A nanobody against a Flavobacteriaceae acyl carrier protein

The starting design was a 120-residue nanobody set against a largely helical face of a Flavobacteriaceae acyl carrier protein.

Target: MKEQLIAIVKEALELENENVSLTDHLSSYESWDSLGRLSLMALIDESFDIQLSDEEFNSFETIEDLHKALVAKKQ

Starting nanobody: QVQLVESGGGLVQPGGSLRLSCAASGFTLSSYFASWVRQAPGEGFEWVSSIYRNGGTSDGDSAKGRFTTSRDDAKNTLYLQMSNLQPEDTGVYYCATFSLDPSGRLRISWGQGTQVTVSS

Backbone model:
């Protein structure tokens, strides 16, 4: 799950040539705008069949927060 | 040929209502995450309201309490019901779908947009 999530984040936020870590803050990326967030929501839905609420999605500070939420929902 | 066509925009007074439609052709709309996005002149794109493949919705801050997104799978059409419109809601409203292509790259399909103007 982690590796696939990092790939999805890189694709949604146009970070394909960047070193991306779970501790990275989502807001530190310039691509973290309305379209970037929508892209990430869409790719999580398609790849993991998980639908995050906007409240959940807005609560995440790091990619690790997002990963933990996805693990919890797969339980 | 994949196509999204928005309609239903127009001029309305403050407090008014409109229903926007987005007719999809060449693909099954319910197979994709879909969203309404708007843009005022000189501004960036703003998330309005989205619908997941399973029919669940998620709304941007500007839409909460006033706008409702729905999908009619039989008509392959996305809707945005807008109420209590204010001048700040003026802009071009687009529908878009988001997906991964087979090579793992993001693909966004856009409609042409429909103009909504809220003026006293």
């Amino acid at each position: 799950m982690k590796e696939q999530l990092i790939a999805i984040v890189k694709e949604a936020l146009e970070l394909e040539n960047e070193n991306v870590s779970l501790t990275d803050h989502l807001s530190s990326y310039e691509s973290w705008d309305s379209l970037g967030r929508l892209s990430l929501m869409a790719l999580i839905d398609e790849s993991f069949d998980i639908q995050l609420s906007d409240e959940e999605f807005n609560s995440f500070e790091t990619i690790e927060d997002l990963h933990k939420a996805l693990v919890a929902k797969k339980q | 040929q994949v196509q999204l066509v928005e309609s239903g925009g127009g001029l309305v007074q403050p407090g008014g209502s409109l229903r926007l439609s987005c007719a999809a052709s060449g693909f099954t709309l319910s197979s994709y995450f879909a969203s309404w996005v708007r843009q005022a002149p000189g501004e960036g794109f703003e998330w309005v309201s989205s619908i997941y493949r399973n029919g669940g919705t998620s709304d941007g801050d500007s839409a909460k309490g006033r706008f409702t997104t729905s999908r009619d799978d039989a008509k392959n059409t996305l809707y945005l019901q807008m109420s209590n419109l204010q001048p700040e809601d003026t802009g071009v409203y687009y529908c878009a779908t988001f997906s991964l292509d087979p090579s793992g790259r993001l693909r966004i399909s856009w409609g042409q947009g429909t103009q909504v103007t809220v003026s006293s």

Residues are numbered sequentially along each chain, not by an antibody scheme. The nanobody's F33, W47 and F98 gathered around the target's L38, on a greasy patch that included M41 and A42. CDR2 met a polar edge formed by the target's D45, D49, Q51 and D54, while CDR3 reached across to L43, E46 and E11. All structures and outcomes here come from computation, and no affinity was measured. Swaps always refer to the nanobody, and the residues they touch belong to the target.

Trial 1 was S50->W + L100->D. S50 had only grazed L38, while L100 lay against L43 and hydrogen-bonded to E46 through its backbone. Predicted affinity hardly moved, and neither swap was kept. W50 packed on L38, M41 and D54, and D100 held the leucine's contacts but brought its negative charge near E11. Added packing and repulsion may have offset each other.

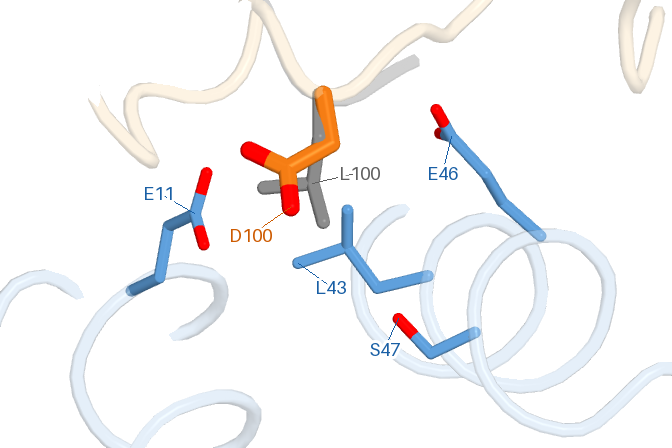
L100->D beside target E11, L43, E46 and S47, with the old side chain gray, the new one orange and target residues blue. The close-ups each come from a single predicted structure, whose polar contacts are dashed; a bond that most other predictions lack is treated as absent in the text.

Trial 2 combined F33->Y + I108->V. F33 rested on L38, M41 and A42, and I108 just brushed S39. The pair was a poorer predicted binder and was dropped. Y33 kept the ring's contacts and added D45, while V108 had no steady partner. The nanobody's R53 and L106 also lost some packing. A hydroxyl near a greasy patch could be costly, but either swap may have been responsible.

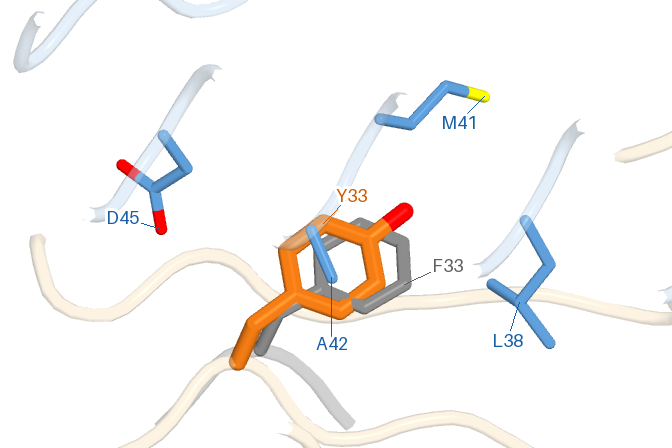
F33->Y with target L38, M41, A42 and D45.

Trial 3 made the single swap Y52->F. The tyrosine packed on D45 and Q51 and hydrogen-bonded to the backbone of L52. The design ranked higher and became the best design so far. F52 gave up that bond, stayed on D45 and Q51, and gained M41. The site seemed to favor a plain hydrophobic ring, perhaps because the bond did not repay the cost of taking a hydroxyl out of water.

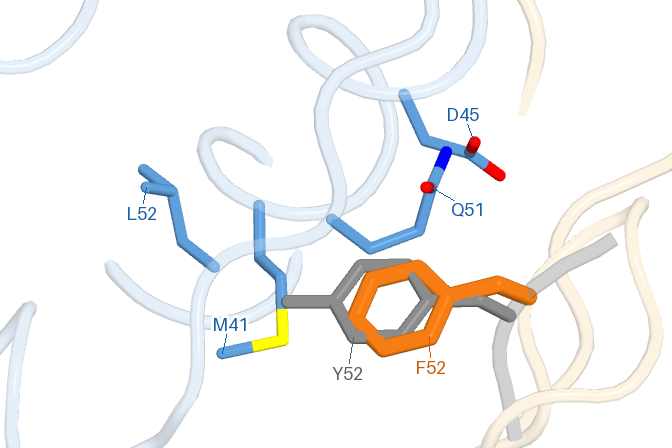
Y52->F with target M41, D45, Q51 and L52.

In trial 4, with F52 in place, the swaps were F33->N + S58->Y. F33 now covered L38, M41, A42 and D45, and S58 hydrogen-bonded to the backbone of D54. Predicted affinity fell sharply, and both were discarded. N33 reached only A42, while Y58 traded the serine's bond for packing on M41. Uncovering the hydrophobic patch is a plausible cause, though the swaps were not separated.

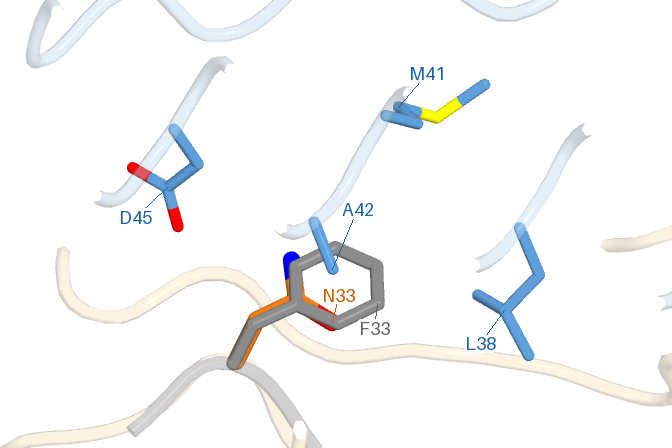
F33->N with target L38, M41, A42 and D45.

Trial 5 paired S35->T + S58->W. S35 touched L38, and S58 still had its bond to the D54 backbone. This was a better predicted binder, and both swaps were carried forward. T35 stayed on L38, while W58 spread over L38, M41, D54 and F57 and hydrogen-bonded to D54. The nanobody's F33 let go of M41 and D45. An indole offers a broad face and a hydrogen-bond donor, a good match for greasy residues beside an aspartate, but the gain belongs to the pair.

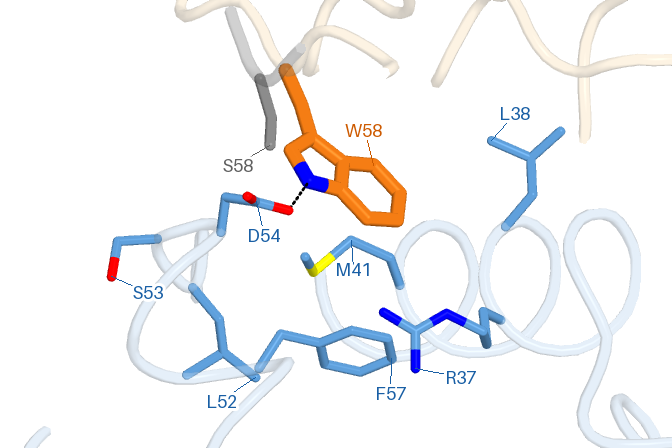
S58->W among target residues including L38, M41, D54 and F57.

Trial 6 tested F52->K, replacing the ring that lay on M41, D45 and Q51. The design was predicted to bind much worse, so F52 stayed. Lysine touched D45 and Q51 and bonded to the L52 backbone, but it lost M41 and made no salt bridge. A flexible, charged chain was probably a poor substitute for a nonpolar ring, even beside an acid.

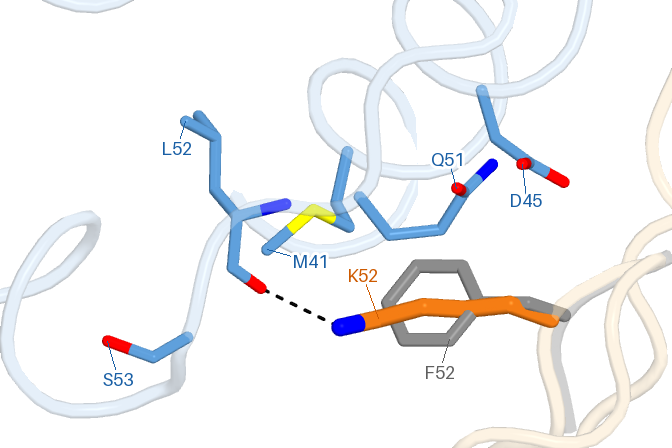
F52->K with target M41, D45, Q51, L52 and S53.

Trial 7 moved to CDR3 with G104->Y + R105->K. G104 was at the very edge of contact with E11, and R105 packed against it. The variant ranked lower and was set aside. K105 formed a salt bridge with E11 and Y104 only skimmed Q4 and E11, while the nanobody's L100 lost its backbone bond to E46. A shift in the loop may have outweighed the new charge pair.

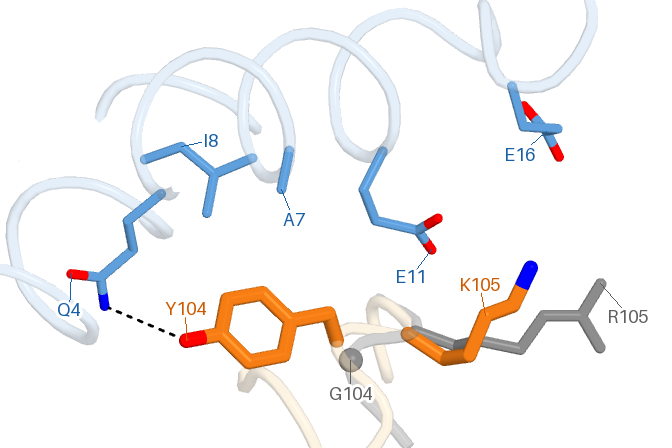
G104->Y + R105->K with target Q4, A7, I8, E11 and E16.

Trial 8 was S99->D, at a serine in only glancing contact with L43 and E46. It ranked about level with the best design so far and was not adopted. D99 sat near the like charge of E46, while the nanobody's R105 found a salt bridge with E16 and its L106 regained S39. These effects may have cancelled, or this peripheral position may matter little.

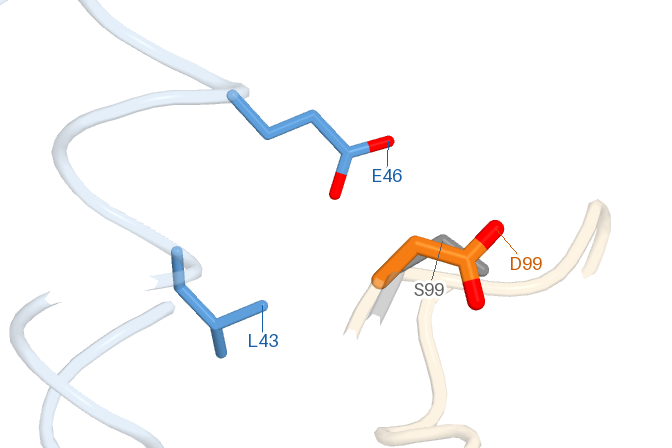
S99->D with target L43 and E46.

Trial 9 joined T35->K + L106->K. T35 sat on L38, and L106 packed on E11 and L43 with a backbone bond to E11. Together they were predicted to destabilize the complex greatly, and neither was retained. Both lysines kept the old contacts, and K106 added a salt bridge to E14 and a bond to the A12 backbone. However, the nanobody's F98 came off L38. Placing charge against the target's leucines probably cost more than the polar contacts returned.

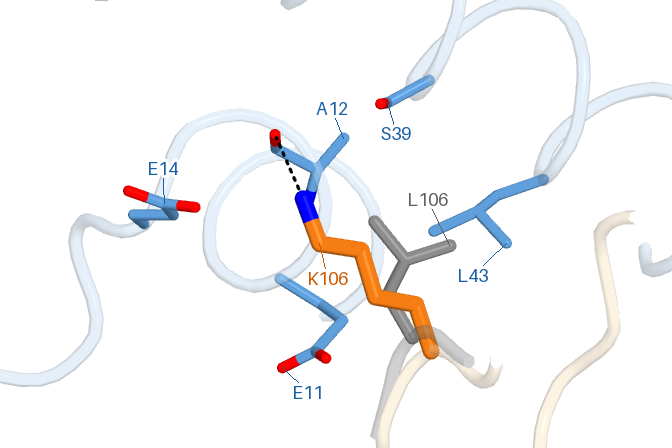
L106->K with target E11, A12, E14, S39 and L43.

Trial 10, F52->Y, restored the original hydroxyl to the ring on M41, D45 and Q51. Predicted affinity fell a long way, and phenylalanine remained. Y52 kept all that packing and remade the bond to the L52 backbone, while the nanobody's D61 came near the like-charged D54. The direction agreed with trial 3 and again suggested a penalty for the polar group, though the contacts do not explain its size.

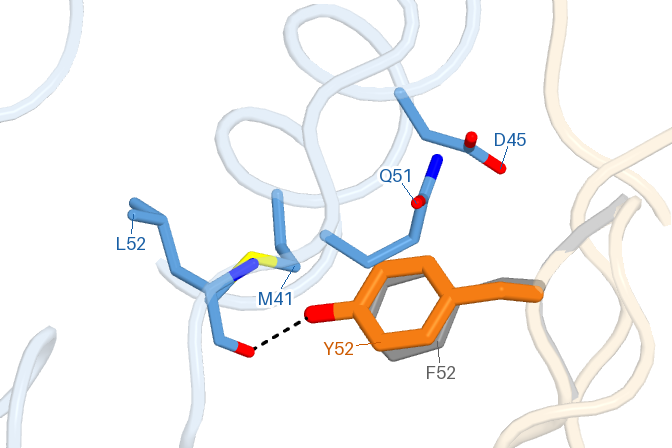
F52->Y with target M41, D45, Q51 and L52.

Trial 11 took T35->K alone, at the threonine touching L38. The result was a far poorer predicted binder and was dropped. No reliable pose emerged, so the lysine's contacts cannot be read. This swap could by itself account for trial 9, leaving the effect of K106 unknown. A long, charged side chain probably fits badly against L38.

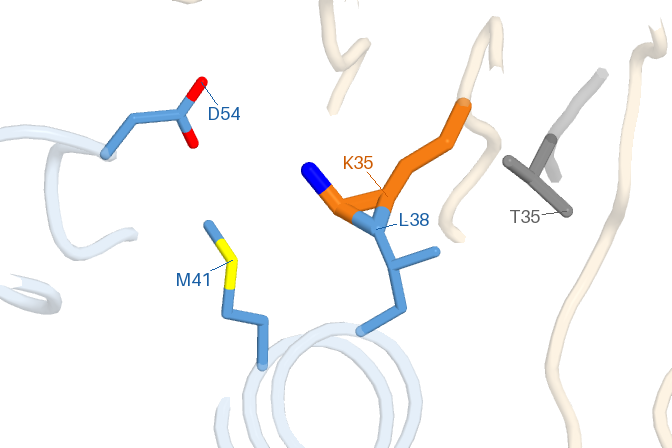
T35->K with target L38, M41 and D54.

Trial 12 introduced T35->H + F52->H, changing the partner of L38 and the ring on M41, D45 and Q51. The design ranked far lower, and both were discarded. H35 still touched L38, while H52 hydrogen-bonded to D45 and Q51 but left M41. The nanobody's F33 slid off L38 and A42 toward M41, D45 and Q51, and its R53 lost a backbone bond to D45. The polar rings seem to have disturbed the central packing.

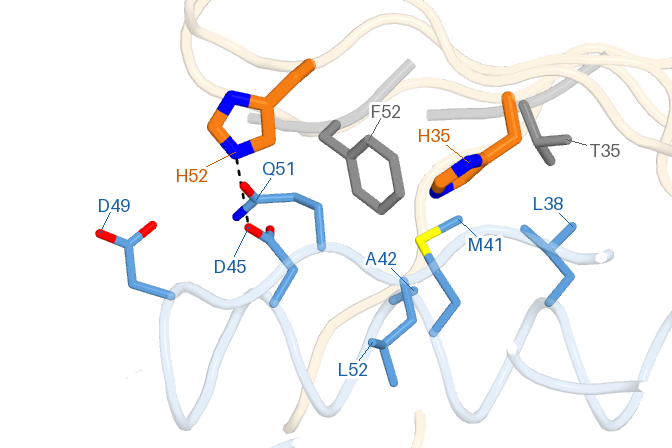
T35->H + F52->H among target residues including L38, M41, D45 and Q51.

Trial 13 was F52->S + W58->V. F52 covered M41, D45 and Q51, and W58 covered L38, M41, D54 and F57. This variant was predicted to bind far worse and went no further. S52 touched only Q51, and V58 reached M41 and S53 with no bond to D54. Losing so much aromatic surface is the likely reason, although each swap's share is unknown.

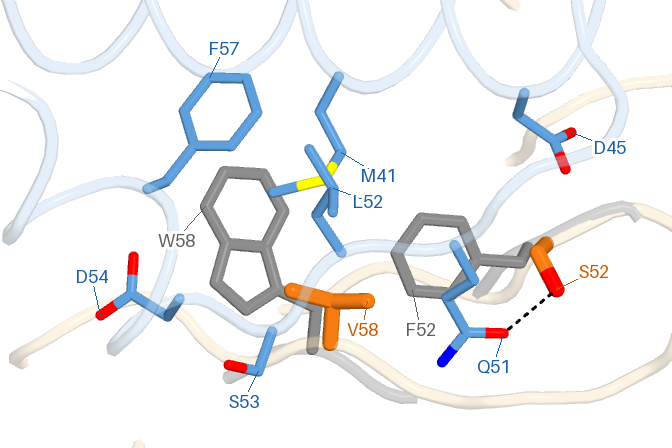
F52->S + W58->V among target residues including M41, Q51, S53, D54 and F57.

Trial 14 examined R53->Y. The arginine made salt bridges with D45 and D49, packed on D45 and E46, and had backbone hydrogen bonding with D45. Predicted affinity fell steeply, so R53 stayed. Tyrosine preserved only a bond from its own backbone to D45. This acidic cluster appears to need a positive charge, which a neutral ring cannot supply.

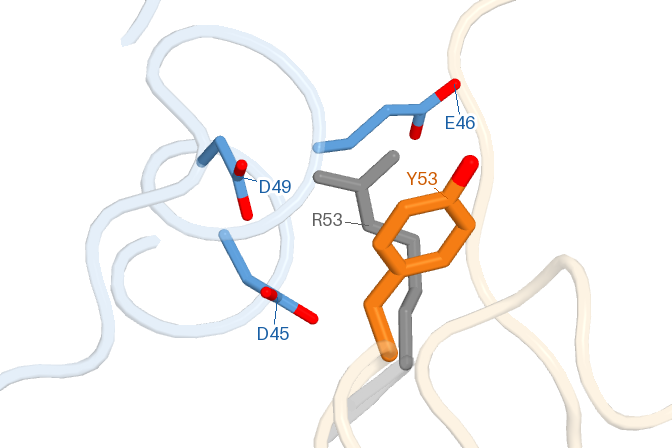
R53->Y with target D45, E46 and D49.

Trial 15 tried Y32->R, at a CDR1 position with no steady target contact. The swap was predicted to stabilize the complex and joined the best design so far. R32 had no steady partner either, and the only new contact was the nanobody's L100 packing on E46. The contacts do not really explain the gain. Longer-range attraction to an acidic target or a subtle adjustment of the loops is possible.

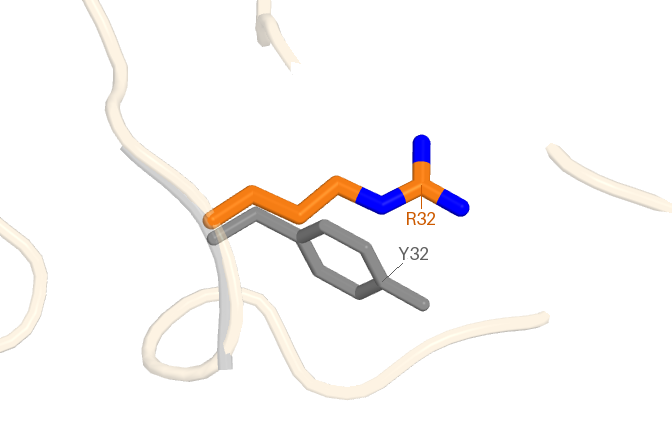
Y32->R, with no target residue close enough to be drawn.

In trial 16, on the R32 background, the swap was S50->K, at the serine that grazed L38. The design ranked much lower and was not kept. K50 packed on L38 and M41 and formed a salt bridge with D54, but the nanobody's W58 lost L38, M41 and F57. The lysine apparently displaced a more useful neighbor. Bulk alone may not be the problem, since trial 1 tolerated tryptophan here, albeit alongside another swap and before W58 was present.

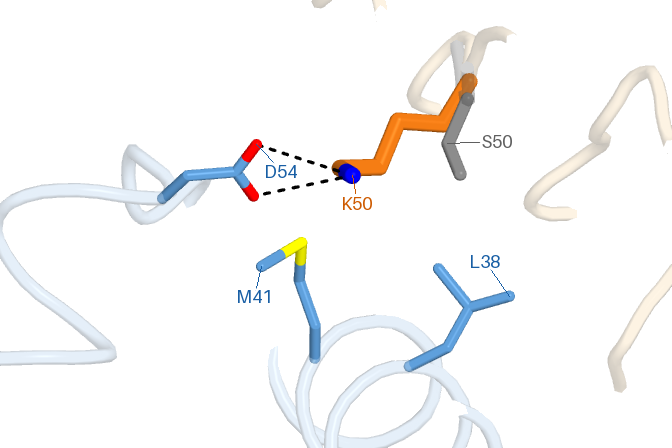
S50->K with target L38, M41 and D54.

Trial 17 isolated F52->H, again replacing the ring on M41, D45 and Q51. It was a much poorer predicted binder, and F52 was retained. Histidine kept those partners and added hydrogen bonds to D45 and the L52 backbone. As with tyrosine and lysine, extra bonding came with a worse prediction, suggesting that nonpolar character mattered more here.

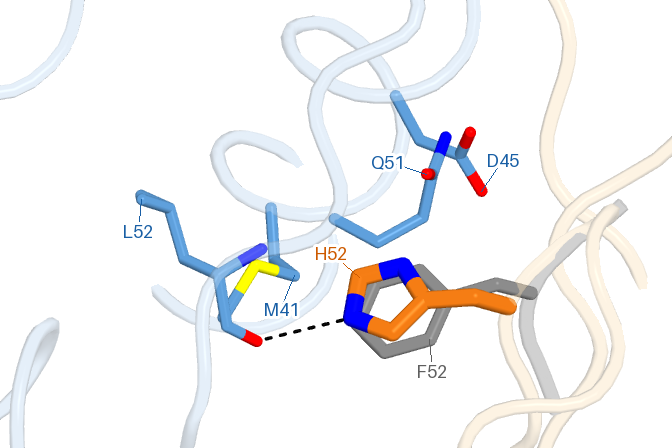
F52->H with target M41, D45, Q51 and L52.

Trial 18 was G104->N, where the glycine scarcely reached E11. Predicted affinity was essentially unchanged, and the glycine was left in place. Asparagine made the same faint contact, so this position probably adds little to the interface directly.

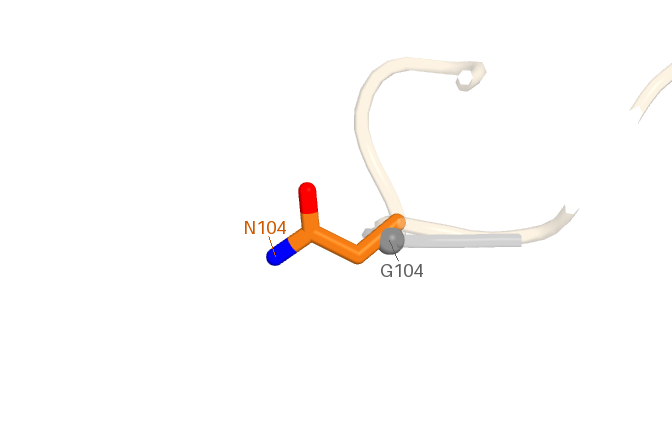
G104->N, with no target residue near enough to be drawn.

Trial 19 made the swap L106->F, at the leucine that packed on E11 and L43 and bonded to E11 through its backbone. The design was predicted to bind much worse and was dropped. F106 held those contacts, but the nanobody's F98 lost L35, its L100 lost the bond to E46, and its R105 came off E11. The larger, stiffer ring probably pushed CDR3 out of position.

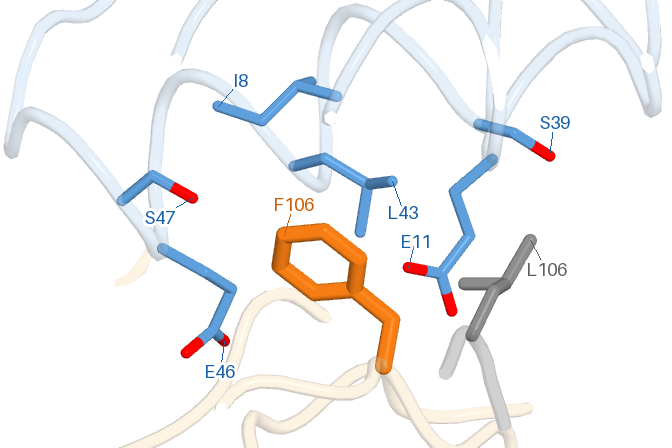
L106->F among target residues including E11, S39, L43 and E46.

The best design overall was the one from trial 15, carrying Y32->R + S35->T + Y52->F + S58->W. It ranked far higher than the start, and its interface was modelled with confidence.

Final nanobody: QVQLVESGGGLVQPGGSLRLSCAASGFTLSSRFATWVRQAPGEGFEWVSSIFRNGGTWDGDSAKGRFTTSRDDAKNTLYLQMSNLQPEDTGVYYCATFSLDPSGRLRISWGQGTQVTVSS

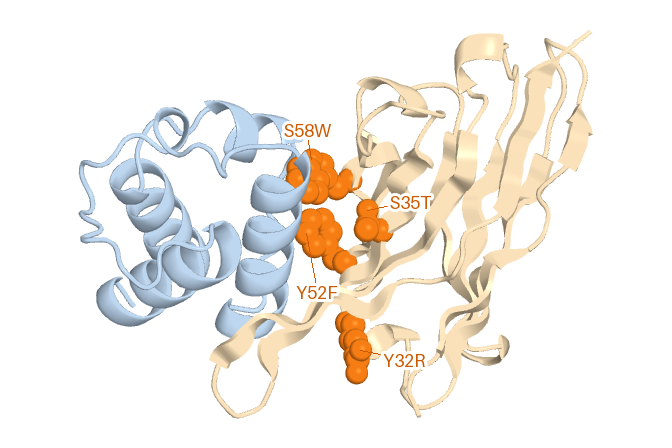
The final complex, with the target pale blue, the nanobody pale orange and the side chains that differ from the start as orange spheres.

For this target, the predictions favor hydrophobic cover over L38, M41 and A42, with charge placed at the acidic edge. On the nanobody, the clearest preferences are phenylalanine at 52, against M41, D45 and Q51, and arginine at 53, facing D45 and D49. They also favor tryptophan at 58, reaching F57 and D54, together with a small, neutral threonine at 35. F33, W47 and F98 complete the cover, while N54 and K64 pair with the target's Q51 and D54, though none of these was varied alone. Leucine at 106 suits the surface by the target's E11 and L43, and arginine at 32 helps without a steady contact. Positions 99 and 104 each tolerated a small polar replacement.

The predictions argue against polar side chains at 52, lysine at 35 or 50, losing the charge at 53, and a bulky ring at 106. Even on so acidic a target, a new salt bridge or hydrogen bond did not improve predicted binding when it put a polar group into the hydrophobic patch or dislodged a well-packed neighbor.